# Side-chain replacements in a nanobody against an endonuclease

The surface that this nanobody covers on its target, an endonuclease, runs from a β-strand across neighbouring helices. It offers exposed backbone, acidic and basic side chains, and a nonpolar patch of leucine, isoleucine and phenylalanine.

Target sequence: MTEDNKTTTWWVYFLRCNDNSLYAGVTTDIQRRIAEHNNSKLGAKYTRARRPVSLAYLEAADNKSSACKKEYQIRHLTKAKKEQLVSIFNHK

Starting nanobody: QLQLVESGGGLVQAGGSMRLSCAASGTISDILMGWHRQAPGKQRELVAKIESGGTYYDDSVKGRFTISRDNTKNTVYLQMNSLKVEDTAVYYCAALEYSGDVNIYWGQGTQVTVSS

Structure prediction before any mutation:
């Protein structure tokens, strides 16, 4: 049973798609979600059409509402601004 | 508009310690904050970041550097221990703010020089 040993963290992310575009999303389990995007029908229509995808940006959020708000804002950035965010705050 | 001012840099011998501070002009409790560095002739690189979900470090500094923040003082710190000559760089504070728009702010930088 999953309990307080693992804190539920909401993640806001970009994926780098095979056409060099960036896809924004939210999840509580980044490893599972990346696998879904690459390997299953549970991936988004956008990313399923542009496989393989890889993690380009990851940010924590306090809760689902905050994560969804952040995701909305970064999804609507220009390509140039999304690339700036990835370049500056992505870590290896 | 968020303003960031770094301080605490200087000259230190290899093996020594130094703490950098980044004072922000506003509330940082919900803001992703990071420390970057730029060595002579190199690209600026992320060293550490702190966010609501935790802290993250570049592999080159993991175990030696610690990022922390004091929300009551709107200040982010970088504690640097076991310093190496290759840590010599200008260190910059950065912030990612979701206020109306997505904004990235930079400080002016503070020089850290590690001598052997």
């Amino acid at each position: 049973m999953t309990e307080d040993n693992k804190t539920t963290t909401w993640w806001v992310y970009f994926l780098r798609c095979n056409d060099n575009s960036l896809y924004a999303g939210v999840t509580t389990d980044i490893q599972r979600r990346i696998a879904e995007h690459n390997n299953s029908k549970l991936g988004a229509k956008y990313t399923r059409a542009r496989r393989p995808v890889s993690l380009a940006y990851l940010e924590a959020a306090d809760n689902k509402s905050s994560a969804c708000k952040k995701e909305y804002q970064i999804r609507h950035l220009t390509k140039a601004k999304k690339e700036q965010l990835v370049s500056i705050f992505n870590h290896k | 508009q968020l303003q960031l001012v770094e301080s605490g840099g200087g000259l230190v011998q290899a093996g020594g310690s130094m703490r950098l501070s980044c004072a922000a002009s506003g509330t940082i409790s919900d803001i992703l904050m990071g420390w970057h560095r730029q060595a002579p002739g190199k690209q600026r690189e992320l060293v550490a970041k702190i966010e609501s979900g935790g802290t993250y470090y570049d592999d080159s500094v993991k175990g030696r550097f610690t990022i922390s923040r004091d929300n009551t003082k709107n200040t982010v710190y970088l504690q640097m221990n076991s310093l190496k000559v290759e840590d010599t760089a200008v260190y910059y504070c950065a912030a990612l703010e979701y206020s109306g728009d997505v904004n990235i702010y930079w400080g002016q930088g503070t020089q850290v020089t590690v001598s052997s």

All structures and binding effects here are computed estimates that only experiments could confirm. Residues are numbered sequentially along each chain, without an antibody numbering scheme.

At the start, the binder's CDR2 loop lies along target residues Leu58 to Asp62, while CDR3 covers the helices. Side chains from CDR1, CDR3 and the framework gather around target Phe89. Each variant is compared with the baseline, meaning the best design so far.

## L96I

Judged against the baseline, the L96I variant's predicted hold on the target is looser. Leu96 in CDR3 rests against target Leu85 and Phe89, whereas isoleucine keeps only Phe89, and binder Ile104 loses its own contact with that ring. The two isomers are similarly nonpolar, so the cost probably comes from branching closer to the backbone.

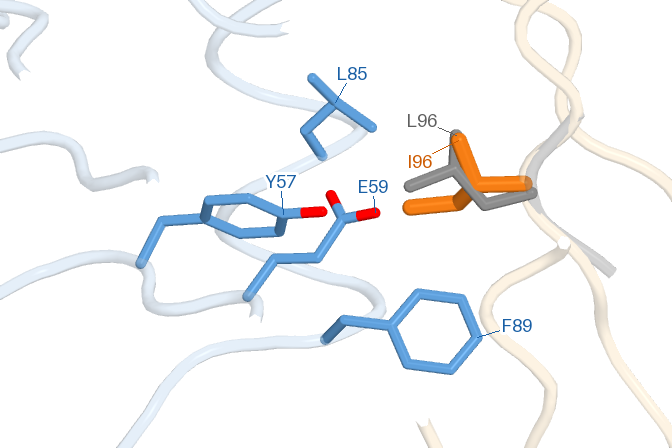
L96I near target Leu85 and Phe89, with the old side chain in gray, the new one in orange and target residues in blue. Dashes in these pictures mark polar contacts in a single prediction; only those that persist from model to model count as bonds in the text.

## A95F

For A95F, predicted affinity goes down. Alanine and phenylalanine at this CDR3 position both merely graze target Phe89. Elsewhere, the CDR3 backbone gains hydrogen bonds to target Gln73, while binder Ser52 loses its bond to target Asp62. The bulky ring may be acting indirectly, by nudging the loops.

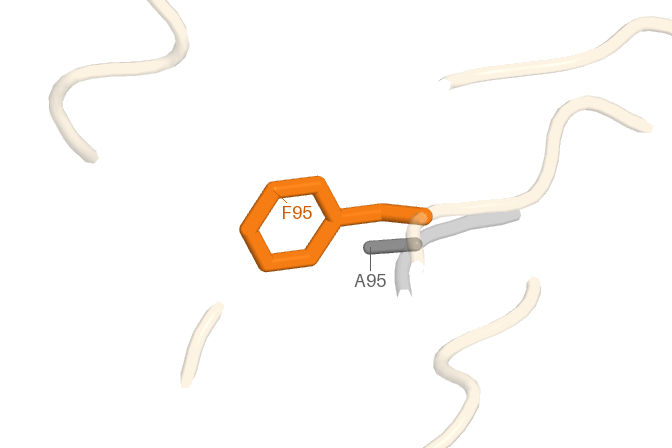
A95F, with no target residue near enough to be drawn.

## L32H

Introduced into this binder, L32H is a large setback for modelled binding. Leu32 in CDR1 spans target Glu59 and Phe89. Histidine forms a hydrogen bond with Glu59 but lets go of Phe89, as does binder Ala94. The polar bond seems a poor exchange for leucine's fit against the ring.

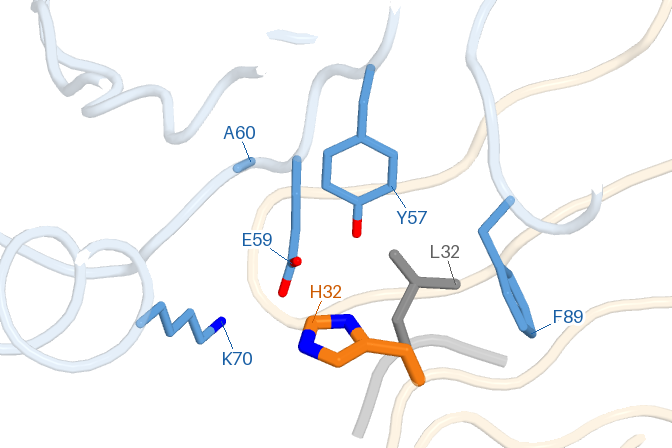
L32H among target Tyr57, Glu59, Ala60, Lys70 and Phe89.

## V102E

Carrying V102E, the binder is predicted to bind far worse than the baseline. Val102 in CDR3 leans on target Gln73 and Leu77, and its backbone hydrogen-bonds to target Lys81. Glutamate finds no lasting contact, and the binder shifts on the target. A carboxylate is costly to withdraw from water, which may explain why it cannot take valine's place.

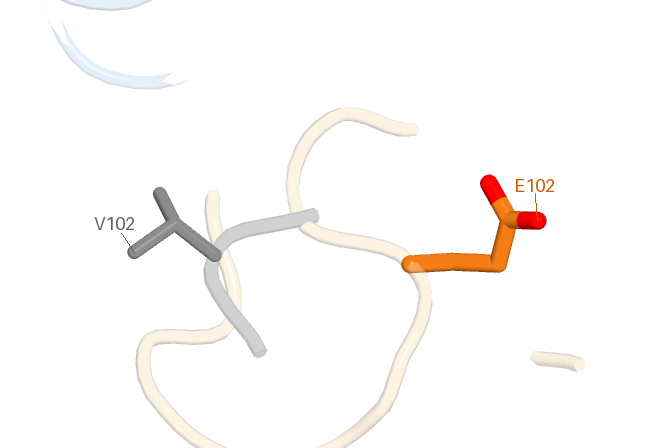
V102E, with the old binder overlaid on the new pose and no target residue within drawing range.

## G54V

The model suggests that G54V leaves affinity higher than before. Gly54 in CDR2 has no stable contact with the target, but valine reaches target Trp11 and Ala60, plausibly adding a compact hydrophobic contact. Binder Glu51 also gains a salt bridge to target Lys70. G54V joins the baseline.

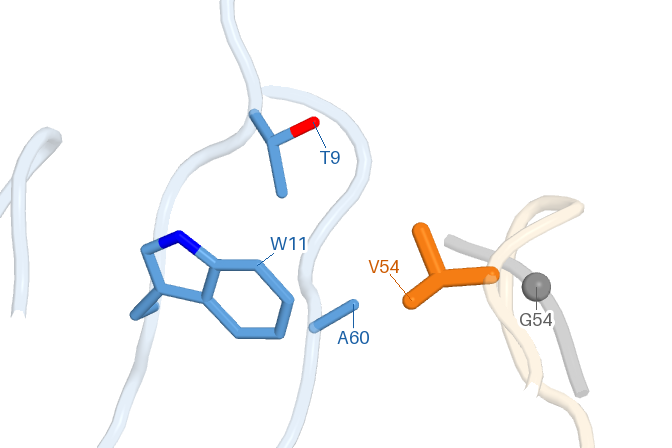
G54V beside target Thr9, Trp11 and Ala60.

## D101G

Against the new baseline, the D101G variant's computed grip is firmer. Asp101 in CDR3 only brushes target Gln73 and Leu77, and glycine only brushes Gln73, so direct contacts explain little. The backbone of binder Tyr98 gains a hydrogen bond to Gln73, perhaps because glycine lets the loop settle differently. D101G is carried forward alongside G54V.

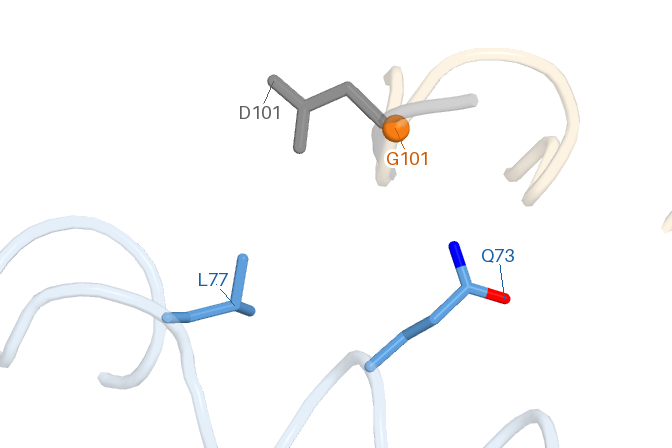
D101G near target Gln73 and Leu77.

## I104R

With I104R, predicted affinity falls sharply. Ile104 in CDR3 nestles against target Gln84, Ile88 and Phe89. Arginine instead hydrogen-bonds to the backbone of Phe89 and lies against target Lys92, with the whole binder in a different pose. A long, charged side chain appears unsuited to this largely nonpolar helix face.

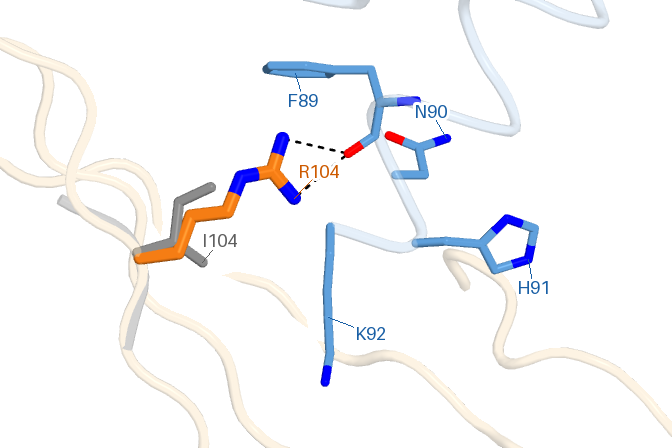
I104R near target Phe89, Asn90, His91 and Lys92, with the old binder overlaid on the new pose.

## L96V

In this binder, L96V is an expected setback for binding. Valine touches target Leu85 and Phe89 just as leucine does, but binder Ile104 again loses Phe89. Valine and isoleucine both branch at the β-carbon, so their shared result suggests that this site prefers leucine's shape.

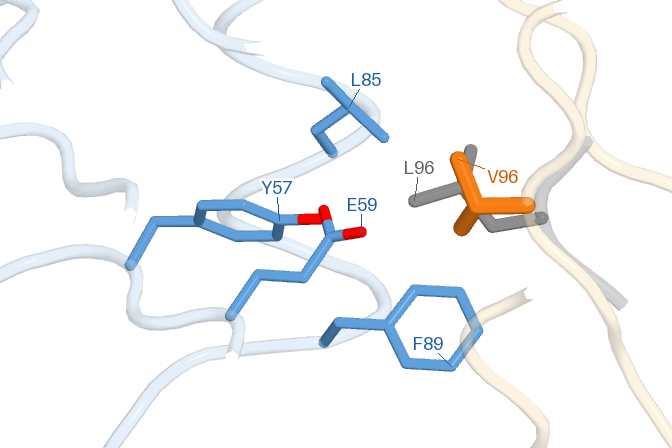
L96V among target Tyr57, Glu59, Leu85 and Phe89.

## L32R

With L32R, the binder is modelled as binding much worse than the baseline. Arginine retains leucine's contacts with target Glu59 and Phe89 and adds hydrogen bonds to target Tyr57 and the Leu58 backbone. However, binder His36 and Leu46 lose Phe89. The longer, charged side chain may disturb the cluster around that ring.

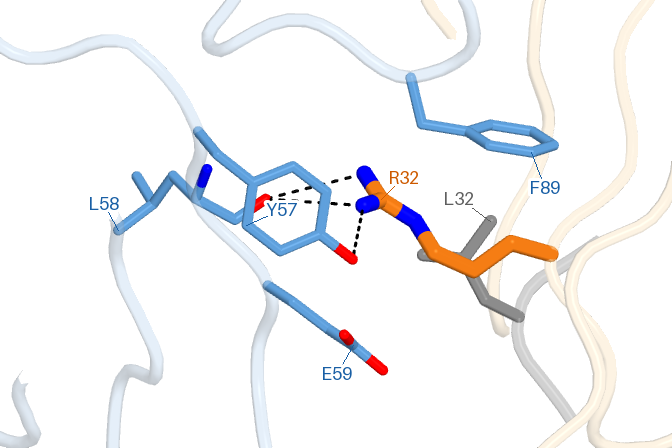
L32R among target Tyr57, Leu58, Glu59 and Phe89.

## V54Y

The model suggests that V54Y lowers affinity. Tyrosine meets target Trp11 and Ala60, as valine does, and binder Glu51 gains a hydrogen bond to the Ala60 backbone. These contacts do not account for the decline, though a large ring may fit less neatly than valine.

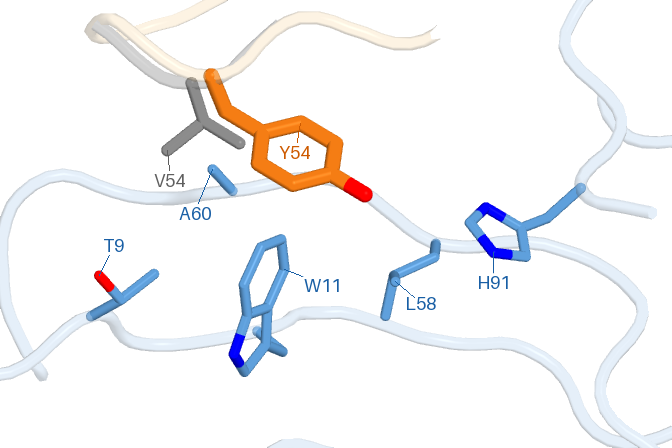
V54Y near target Thr9, Trp11, Leu58, Ala60 and His91.

## L32K

Compared with the baseline, the L32K variant's predicted hold is far looser. Lysine stays against target Glu59 and Phe89 and bonds to the backbone of target Leu58, but binder Leu46 and Ala94 part from Phe89. A positive charge beside a glutamate looks attractive, yet, as with arginine, the disruption to nearby packing seems to outweigh it.

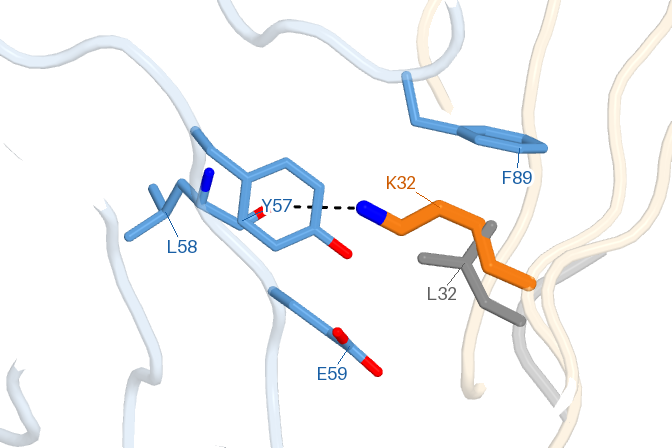
L32K beside target Tyr57, Leu58, Glu59 and Phe89.

## E51H

For E51H, computed affinity drops. Glu51 in CDR2 has mixed surroundings: it forms a salt bridge with target Lys70 but sits against the like charge of target Glu59. Histidine hydrogen-bonds to Lys70 and touches target Ala60 and Ala61. Removing the repulsion is apparently not enough, possibly because the ring is awkward to accommodate.

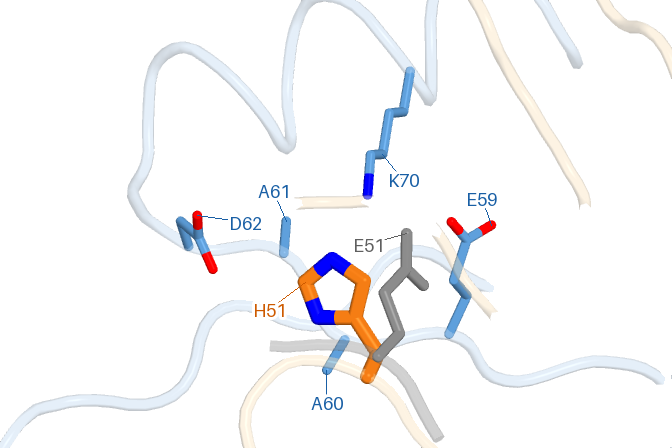
E51H among target Glu59, Ala60, Ala61, Asp62 and Lys70.

## V54F

Introducing V54F sets predicted binding back. Phenylalanine keeps valine's contact with target Trp11 but loses target Ala60, and the salt bridge from binder Asp58 to target Lys92 disappears. Together with the tyrosine result, this suggests that a neighbouring tryptophan does not by itself make an aromatic side chain the better partner.

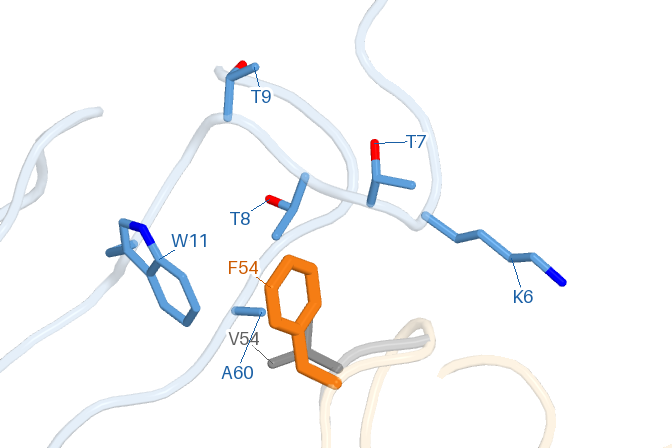
V54F near target Lys6 to Thr9, Trp11 and Ala60.

## Y98W

Carrying Y98W, the binder is expected to bind far worse than the baseline. Tyr98 in CDR3 lies among target Glu59, Lys70, Gln73 and Ile74, hydrogen-bonding to Glu59 and, through its backbone, to Gln73. Tryptophan preserves all of this, so the contacts leave the large loss unexplained. Its bigger ring system may make the same interactions with poorer geometry.

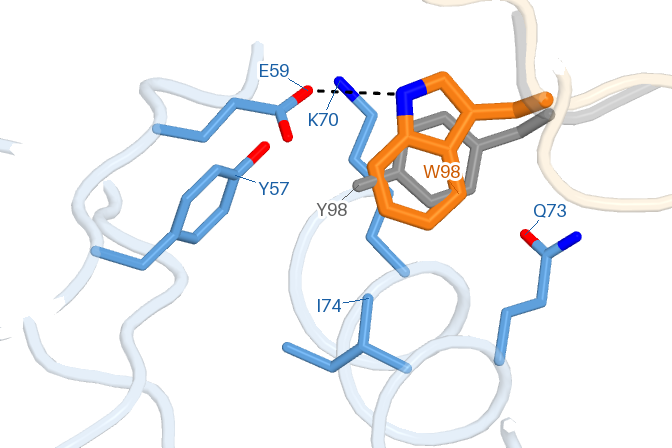
Y98W among target Tyr57, Glu59, Lys70, Gln73 and Ile74.

## D58I

The model suggests that D58I leaves affinity about where it was. Binder Asp58 in CDR2 forms a salt bridge with target Lys92, while isoleucine makes no persistent contact. Salt bridges exposed to water often contribute little, and this may be such a case. The baseline keeps aspartate.

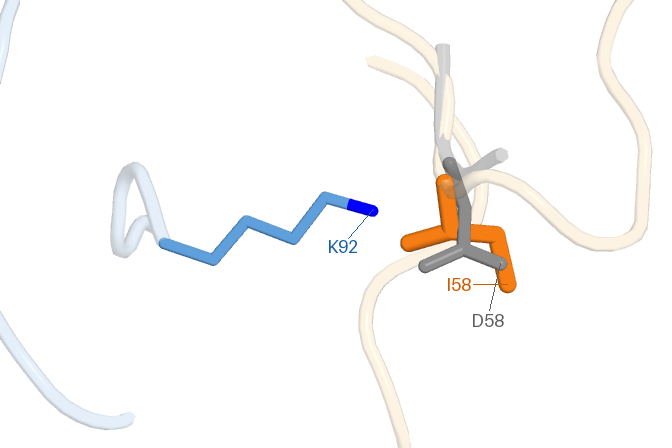
D58I near target Lys92.

## V102Q

Next to the baseline, the V102Q variant's modelled grip is weaker. Glutamine gives up valine's contact with target Gln73, lies along target Leu77, Lys81 and Leu85, and hydrogen-bonds to target Gln84 and the Lys81 backbone. Meanwhile, binder Tyr98 loses its contact with target Lys70 and its backbone bond to Gln73. As with glutamate, a longer polar side chain seems to seat the loop less well.

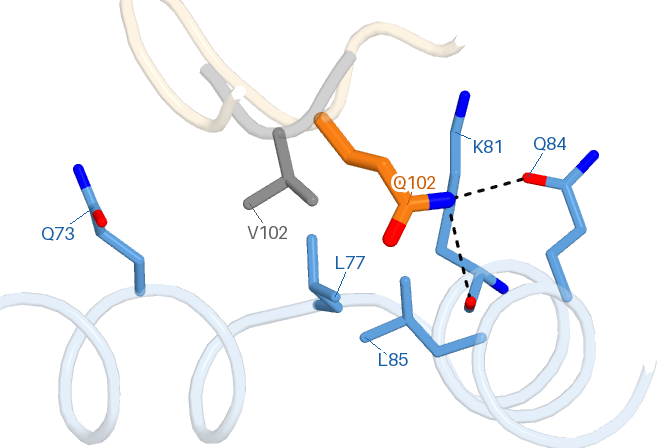
V102Q among target Gln73, Leu77, Lys81, Gln84 and Leu85.

## L32I

With L32I, predicted affinity drops steeply. Isoleucine still touches target Glu59 and Phe89, but binder His36 loses Phe89 and binder Glu51 loses its salt bridge to target Lys70. Since even an isomer fares this poorly, polarity alone cannot explain the results at position 32. Leucine's particular shape probably matters.

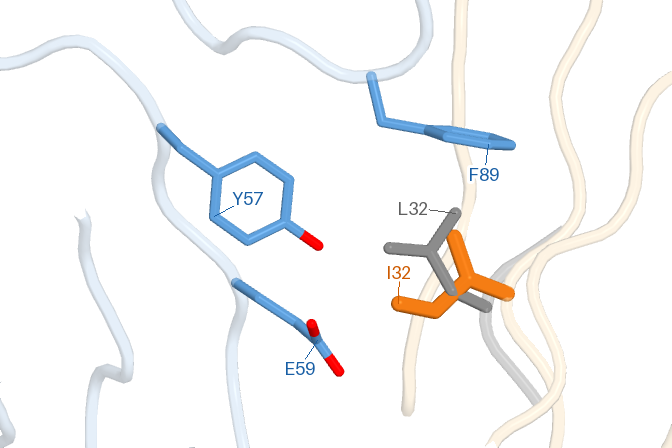
L32I beside target Tyr57, Glu59 and Phe89.

## E51S

Introduced into this binder, E51S is a predicted improvement for binding. Serine gives up the salt bridge to target Lys70, escapes the repulsion from target Glu59, and tucks against target Ala60, hydrogen-bonding to its backbone. Binder Asp30 also gains hydrogen bonds to target Ser66 and the Asp62 backbone. Given the histidine result, small size probably matters along with the loss of charge. E51S is kept.

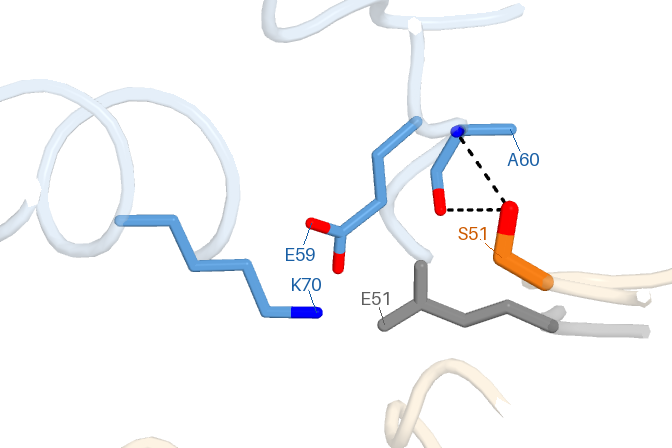
E51S near target Glu59, Ala60 and Lys70.

## G54V/D101G/E51S

The best design overall carries G54V/D101G/E51S. It is predicted to bind far better than the starting nanobody, and its interface is modelled with confidence.

Final sequence: QLQLVESGGGLVQAGGSMRLSCAASGTISDILMGWHRQAPGKQRELVAKISSGVTYYDDSVKGRFTISRDNTKNTVYLQMNSLKVEDTAVYYCAALEYSGGVNIYWGQGTQVTVSS

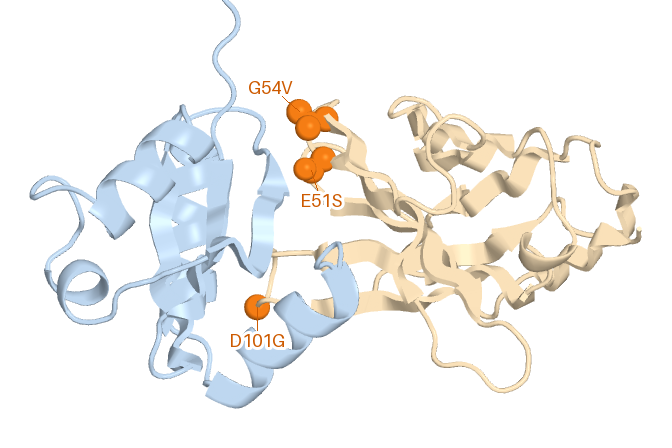
The whole G54V/D101G/E51S complex, with the target in pale blue, the binder in pale orange and the changed side chains as orange spheres.

## What this target wants from a binder

The predictions favor a closely fitted, mostly nonpolar cluster around target Leu85, Ile88 and Phe89. Binder Leu32, Leu96 and Ile104 outperform every replacement tried, and binder His36, Leu46, Ala94 and Trp106, which are untested, complete the cluster. Further along the helices, the predictions favor tyrosine at binder position 98, compact valine at 102 and glycine over aspartate at 101.

On the strand side, they favor modest side chains in CDR2: a small, neutral hydrogen-bonding residue at 51 for the backbone of target Ala60, and a small hydrophobic one at 54 for target Trp11.

They argue against charged or polar replacements at binder positions 32, 102 and 104, β-branching at 32 and 96, and added ring bulk at 51, 54, 95 and 98. New hydrogen bonds do not appear to repay disturbed packing, and the predicted gains all come from positions outside the cluster around target Phe89.